User: An arginine in a loop of the Streptomyces TraR/DksA family transcriptional regulator sits amid the contacts of a nanobody design. How does the binder meet it?

The target is: MALNTARVGSPEERTGVHQARRRLELEREVRLAQLDALNEAEPTADGVLVSQKNTVRRALIGIDKALARLNDGVYGTCRNCAQPFHAAQLEVRPLTRYCVTCQQRTG

The starting nanobody is: QVQLVESGGGLVQPRGSLRLSCAASGFTFTIDSMSWYRQAPGKEREMVSTINIYTGITNYSDSVKGRFTISRDNAKNTVYLHMNSLKPEDTAVYYCNADTETSEPWGQGTQVTVSS

Backbone model:
């Protein structure tokens, strides 16, 4: 059973979409607060602050892509082969866009 | 930012052919892959085909394998979907999608209608 974009459906589907969206929105708020704090910090000569900001920006990009995929009804399926992910995969890696097989084929 | 514009949709008879185009503009060097999706009324949007811009590796959904071919013209920043042996079940709005460094932008879609 695949998640779809916030449409009313069975209680399990509606609950699953709401849970994923809520989880991603909460994580987004955490990352935004982190970035705000880093933007007010003083830079250091070793570039650690720049590296920290970039890590947070990349996380925000991933979260925003996942939220967009929820809105578009394509969350939970592989961008390369279209197969749905097992629910356990999404619980561990909610930002996943490619299945393990398709990720490994790039290497 | 990357913008995508689809074209080439229309009405076609069963077993006919059609070629869709998706032209990319803006920061096109940030694009890793381009894909075609489709959405029929009352159905979820589904992936049809994808192409990695650098390696050229393609993939297709099972419903279109052997009938559709995705390709890219590097000089024009354009991908094509050549659709053969069209069926009424292929009727949908077809959307172009790009996976970029910062976002997954969509085009506005182009309607393909296969008469029954």

Expert: That is target Arg79, which hydrogen-bonds to binder Ser33 and Asn97 and forms a salt bridge with binder Glu104. Nearby, target Lys65, Arg69 and Arg97 pair with acidic side chains in CDR3. Numbering is sequential along each chain, without an antibody scheme. All structures and binding outcomes here are computed rather than measured.

User: What do S33T and S103H do to the starting design?

Expert: Together they are predicted to strengthen binding, and this design becomes the running best. In CDR1, Thr33 adds a methyl group and keeps serine's hydrogen bond to target Arg79. In CDR3, His103 only grazes target Lys65, as serine does. These contacts leave the gain unexplained.

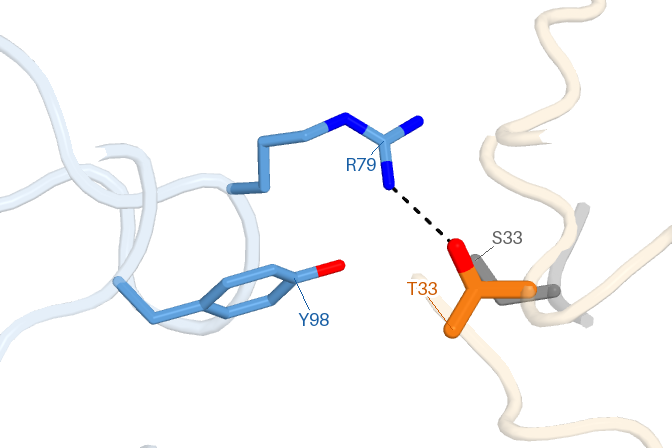
S33T beside target Arg79 and Tyr98, with the old side chain gray, the new one orange and target residues blue. Each close-up shows one of several predicted models, with close polar atoms joined by dashes; the text counts only contacts that most of the models share.

User: With those carried forward, what about A98Q?

Expert: The modelled interaction gets much weaker. Binder Ala98 in CDR3 makes only slight contact with target Arg79, yet with glutamine the nanobody has no reliable placement. The longer side chain may disturb the loop between binder Asn97 and Asp99.

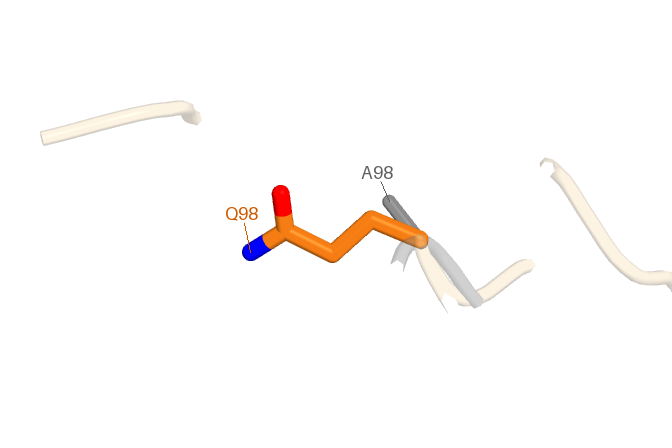
A98Q overlaid on the earlier pose, with no target residue close enough to draw.

User: How does I57G with D99E fare?

Expert: This pair is predicted to weaken binding. Ile57 in CDR2 only brushes target Arg105, whereas Asp99 in CDR3 forms salt bridges with target Lys65 and Arg97. Glutamate keeps the charge but may carry it too far. The new contacts are uncertain, and the glycine could also contribute.

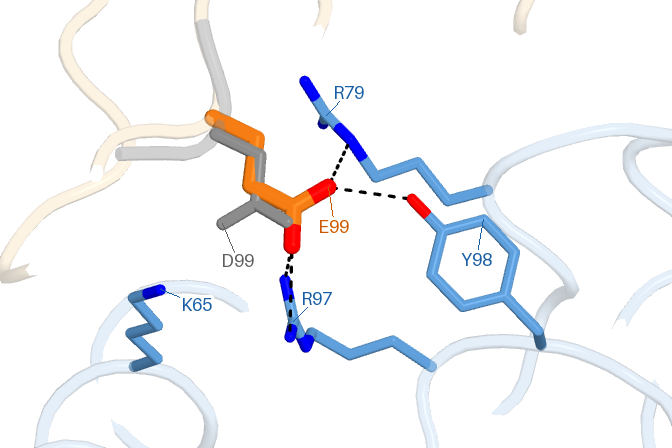
D99E with target Lys65, Arg79, Arg97 and Tyr98.

User: And N59P with E104N?

Expert: Predicted binding weakens sharply, and no dependable complex emerges. In the running best, Asn59 in CDR2 hydrogen-bonds to the backbone of target Asn80, while binder Glu104 pairs with target Arg69, Arg79 and Arg97. Proline cannot donate a hydrogen bond and asparagine has no charge, so either loss could matter.

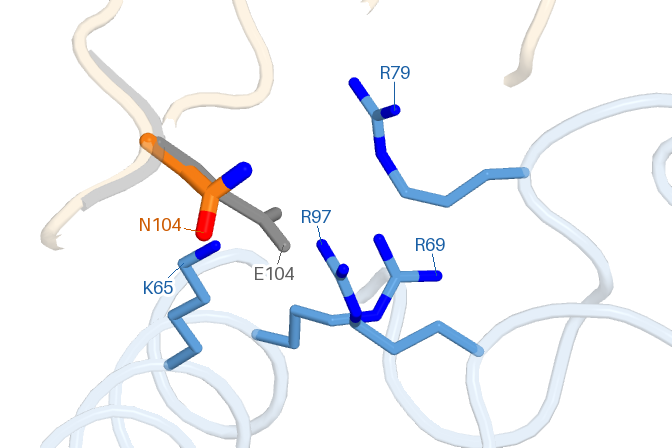
E104N overlaid on the earlier pose, with target Lys65, Arg69, Arg79 and Arg97.

User: What happens with A98Y?

Expert: This substitution is predicted to weaken binding greatly. Alanine's light touch on target Arg79 gives way to an unresolved interface. As with glutamine, the base of CDR3 may not accommodate the added bulk.

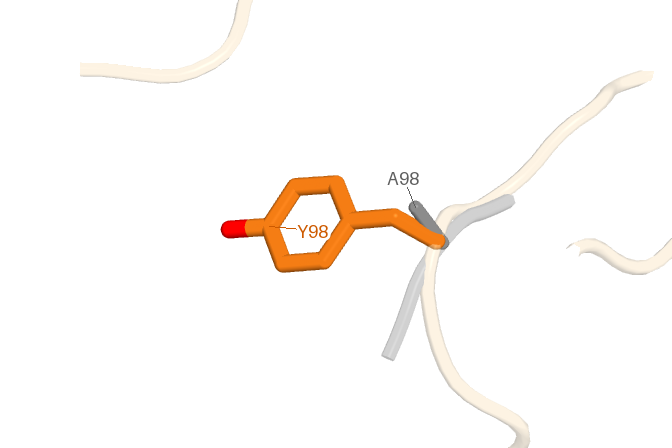
A98Y overlaid on the earlier pose, with no target residue near enough to show.

User: What about T50Y with A98P?

Expert: The modelled interaction becomes far weaker, with no clear docking arrangement. Thr50 in CDR2 rests against target Asn80, where a tyrosine ring could crowd the loop. Proline at binder position 98 removes a backbone hydrogen-bond donor and could distort CDR3. Their effects cannot be separated.

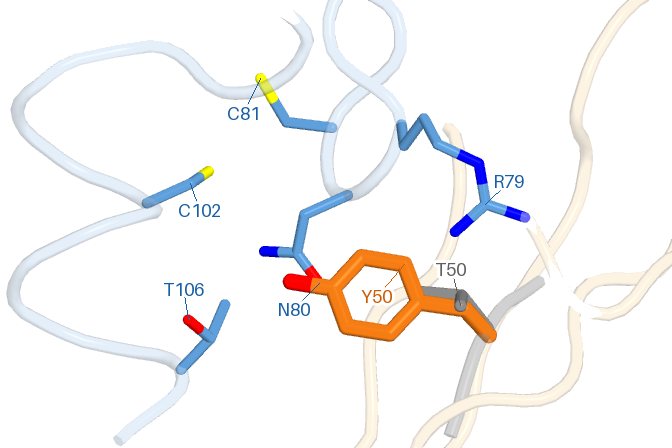
T50Y overlaid on the earlier pose, with target Arg79, Asn80, Cys81, Cys102 and Thr106.

User: How about S35N with A98G?

Expert: Much weaker binding is predicted. Ser35 in CDR1 and Ala98 in CDR3 both just reach target Arg79, and their replacements cannot be placed reliably. Bulk cannot be glycine's problem, so position 98 may need alanine's particular backbone preferences, although Asn35 could be responsible instead.

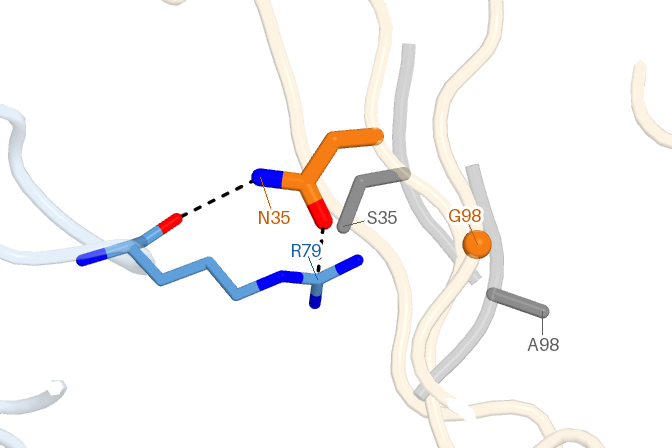
S35N and A98G with target Arg79.

User: What comes of N52G with E104D?

Expert: The modelled interaction weakens greatly, leaving the binding geometry unsettled. Asn52 in CDR2 has no consistent target contact. Aspartate preserves the charge of binder Glu104 but may be too short to span target Arg69, Arg79 and Arg97. The glycine might also loosen CDR2.

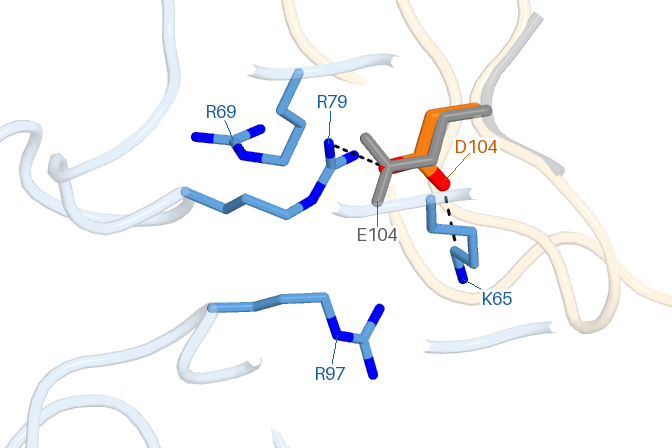
E104D with target Lys65, Arg69, Arg79 and Arg97.

User: And H103R alone?

Expert: The modelled interaction gets stronger, so Arg103 joins Thr33 in the running best. Like histidine, this CDR3 arginine only skims target Lys65. The gain belongs to this substitution, but the contacts do not explain it.

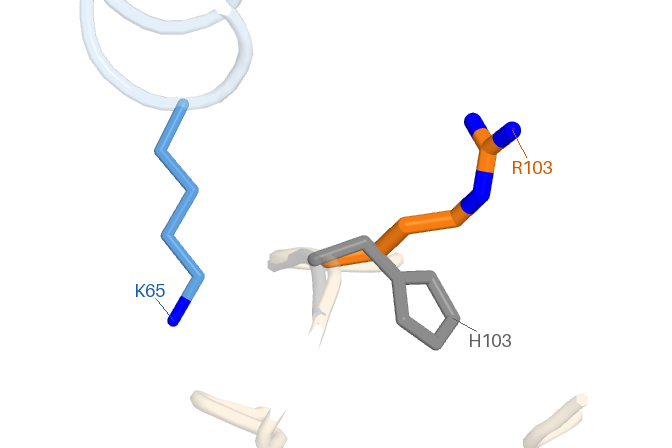
H103R with target Lys65.

User: What do D99S and E104S do?

Expert: They are predicted to weaken binding severely. Between them, these CDR3 acids form salt bridges with target Lys65, Arg69, Arg79 and Arg97. Short, neutral serines cannot balance that positive patch, which probably explains why no convincing complex appears.

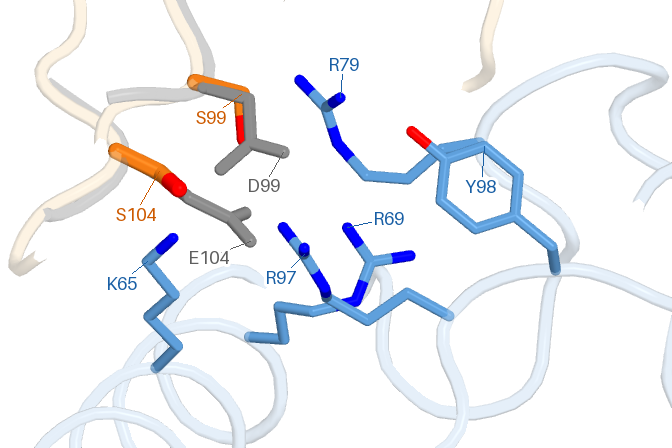
D99S and E104S overlaid on the earlier pose, with target Lys65, Arg69, Arg79, Arg97 and Tyr98.

User: How does the design with N59D and N97L compare?

Expert: Its modelled interaction is far weaker, and its contacts are uncertain. Binder Asn59 hydrogen-bonds to the backbone of target Asn80, and binder Asn97 to target Arg79. Aspartate lacks the amide's donor group and leucine's side chain is nonpolar, so both bonds are plausibly lost.

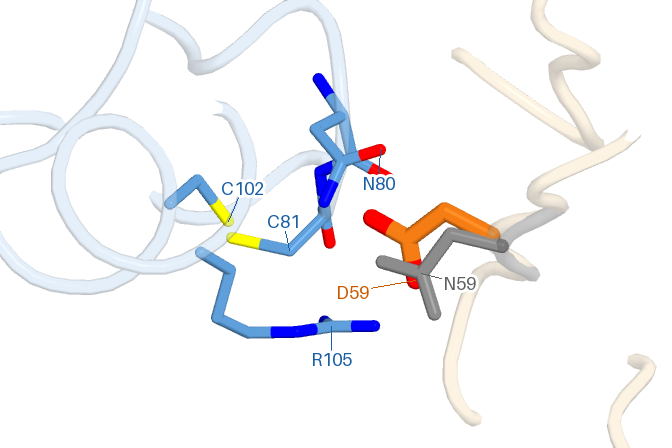
N59D overlaid on the earlier pose, with target Asn80, Cys81, Cys102 and Arg105.

User: What about T33Y?

Expert: Predicted binding gets much weaker. Binder Thr33 hydrogen-bonds to target Arg79, whereas the tyrosine design finds no well-defined position. Serine and threonine both hold a hydroxyl near the backbone, and tyrosine probably projects too far.

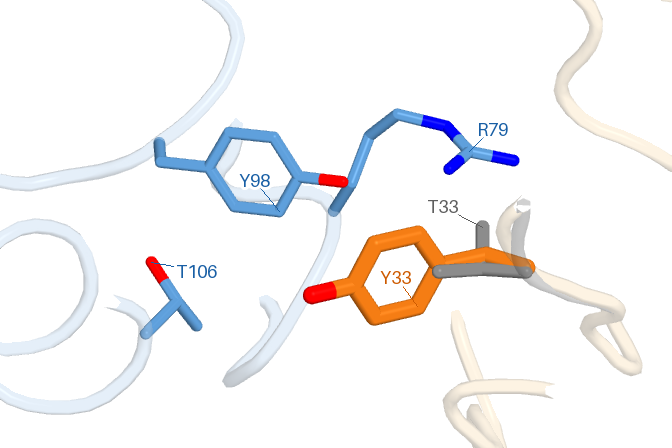
T33Y overlaid on the earlier pose, with target Arg79, Tyr98 and Thr106.

User: And N59Y?

Expert: On its own, it is predicted to weaken binding greatly. Binder Asn59 lies against target Asn80 and bonds to its backbone, and no trustworthy contacts replace these. A compact amide seems to fit this loop better than a large ring.

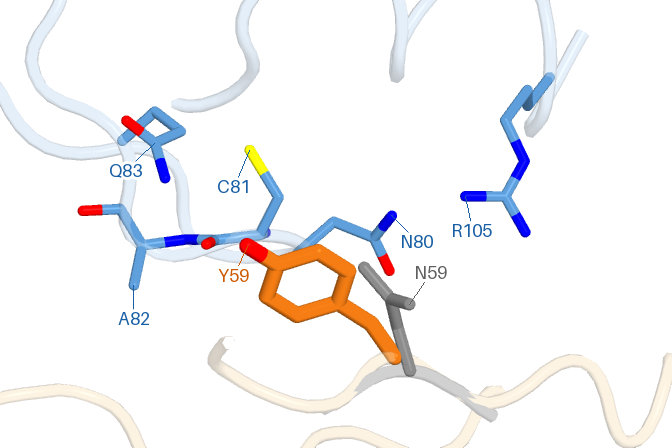
N59Y overlaid on the earlier pose, with target Asn80, Cys81, Ala82, Gln83 and Arg105.

User: What follows from T55G with I57G?

Expert: The modelled interaction gets weaker. Neither CDR2 residue contacts the target steadily in the running best. Afterwards, binder Gly57 grazes target Arg105, and binder Asp99 gains a hydrogen bond to target Tyr98. These additions do not account for the decline, which may reflect a more flexible loop.

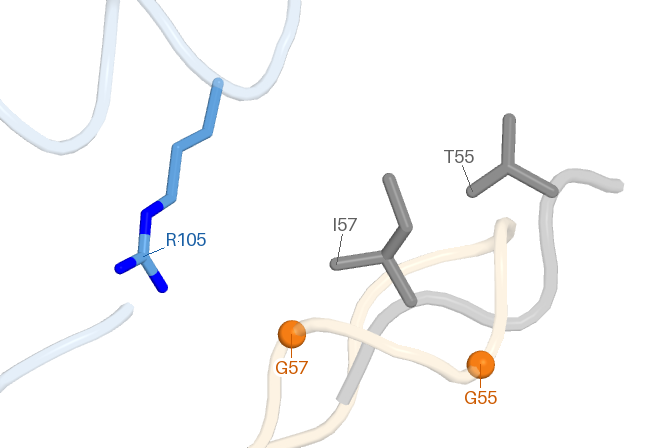
T55G and I57G with target Arg105.

User: How does S35Y with T50N fare?

Expert: The pair is predicted to strengthen binding, and both enter the running best. Where binder Ser35 hardly reaches target Arg79, Tyr35 lies against it and hydrogen-bonds to both it and target Tyr98. Binder Asn50 replaces threonine's simple packing with hydrogen bonds to target Asn80 and the backbone of target Arg79.

The neighbours adjust too. Binder Tyr37 gains a hydrogen bond to target Arg79, while binder Thr33 loses its own and binder Asp99 stops packing there. Binder Asn59 shifts its bond from the backbone of target Asn80 to the side chain, and binder Trp106 settles against target Val74. Longer polar side chains appear to enclose the target loop more fully, though neither substitution can take sole credit.

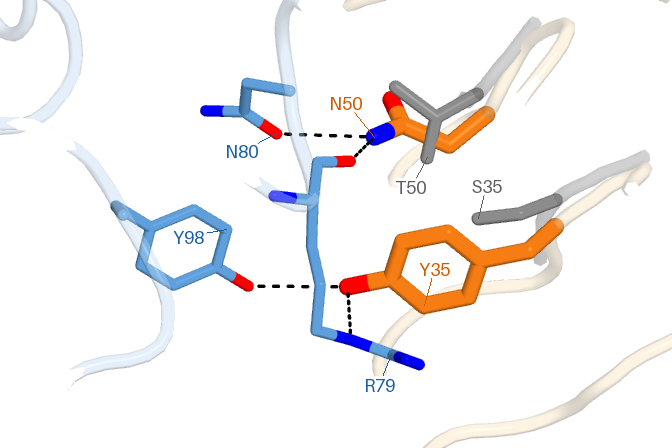
S35Y and T50N with target Arg79, Asn80 and Tyr98.

User: From there, what do T100P and T102A do?

Expert: The modelled interaction becomes much weaker, without a reliable arrangement. In CDR3, Thr100 makes a backbone hydrogen bond to target Lys65, and Thr102 lightly touches target Ile61 and Lys65. Proline may bend the loop away from that bond, though the alanine could share responsibility.

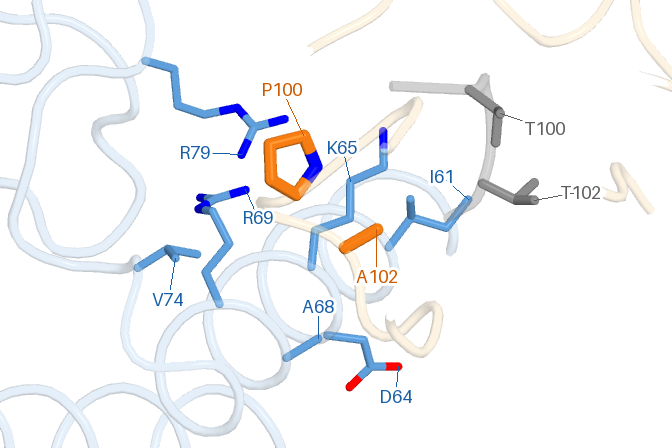
T100P and T102A overlaid on the earlier pose, with target Ile61, Asp64, Lys65, Ala68, Arg69, Val74 and Arg79.

User: And T100I with R103M?

Expert: They are predicted to weaken binding sharply, and the nanobody docks differently. Binder Thr100 and Arg103 both reach target Lys65, but neither replacement holds a consistent target contact. Hydrophobic side chains may be a poor match for a loop facing such a charged surface.

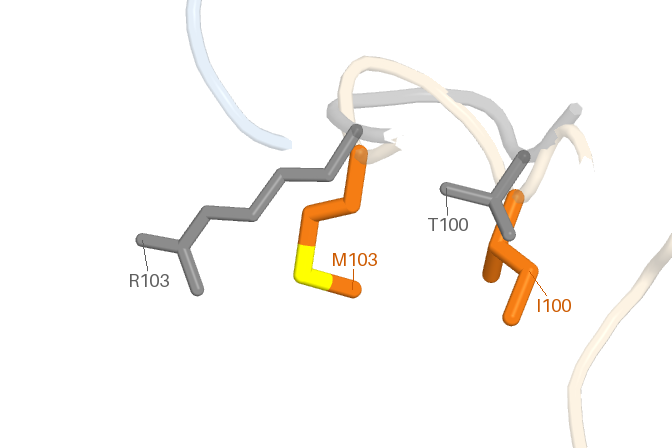
T100I and R103M with the old binder overlaid on the new pose and no target residue close enough to draw.

User: What about N97W with T102V?

Expert: Predicted binding is far weaker, and the interface is unresolved. Tryptophan probably crowds the spot where binder Asn97 hydrogen-bonds to target Arg79. Valine keeps the shape of binder Thr102 but removes its hydroxyl near target Ile61 and Lys65, with an unknown share in the result.

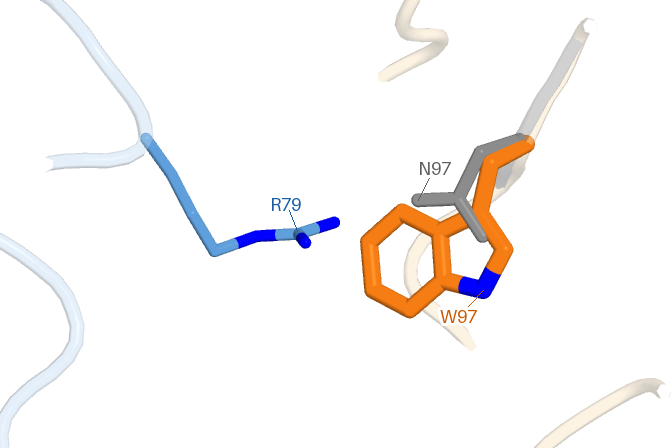
N97W overlaid on the earlier pose, with target Arg79.

User: What happens with N50K and D99S?

Expert: The modelled interaction gets much weaker, with no credible placement. Binder Asn50 hydrogen-bonds to target Arg79 and Asn80, and binder Asp99 pairs with target Lys65 and Arg97. Adding a positive charge while removing a negative one likely works against this basic site.

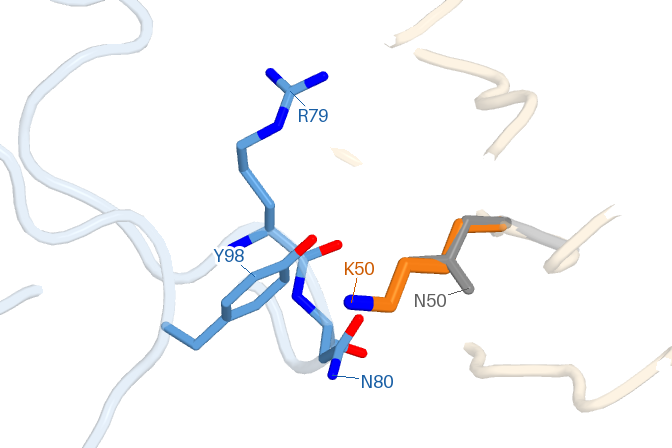
N50K overlaid on the earlier pose, with target Arg79, Asn80 and Tyr98.

User: Which design is best overall?

Expert: It carries S33T, S35Y, T50N and S103R. Its modelled interaction is far stronger than the starting design's, and its interface is predicted with moderate confidence.

Its sequence is: QVQLVESGGGLVQPRGSLRLSCAASGFTFTIDTMYWYRQAPGKEREMVSNINIYTGITNYSDSVKGRFTISRDNAKNTVYLHMNSLKPEDTAVYYCNADTETREPWGQGTQVTVSS

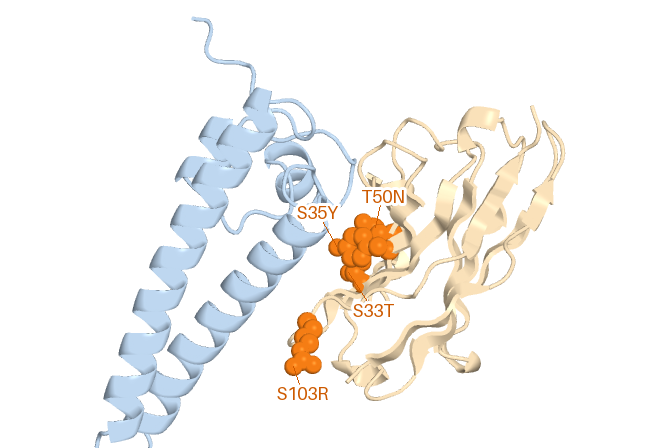
The final complex, with the target pale blue, the binder pale orange and side chains that differ from the start as orange spheres.

User: What does this target want from a binder?

Expert: The predictions favor hydrogen-bonding partners around target Arg79 and Asn80: tyrosines at binder positions 35 and 37, and compact amides at 50, 59 and 97. They favor acids facing target Lys65, Arg69 and Arg97, specifically binder Asp99 and Glu104, whose lengths may matter as well as their charge. Binder Thr100 adds a backbone bond to target Lys65. From the framework, Met47 covers the target's Arg79 loop, while Tyr37, Arg45 and Trp106 gather around target Val74.

The predictions also favor a small hydroxyl side chain at binder position 33, alanine at 98 and arginine at 103, and they disfavor bulky replacements at 33, 59 and 98. Less certainly, since the evidence comes from paired substitutions, they argue against removing the CDR3 acids, putting prolines or larger hydrophobic residues into CDR3, and adding glycines to CDR2.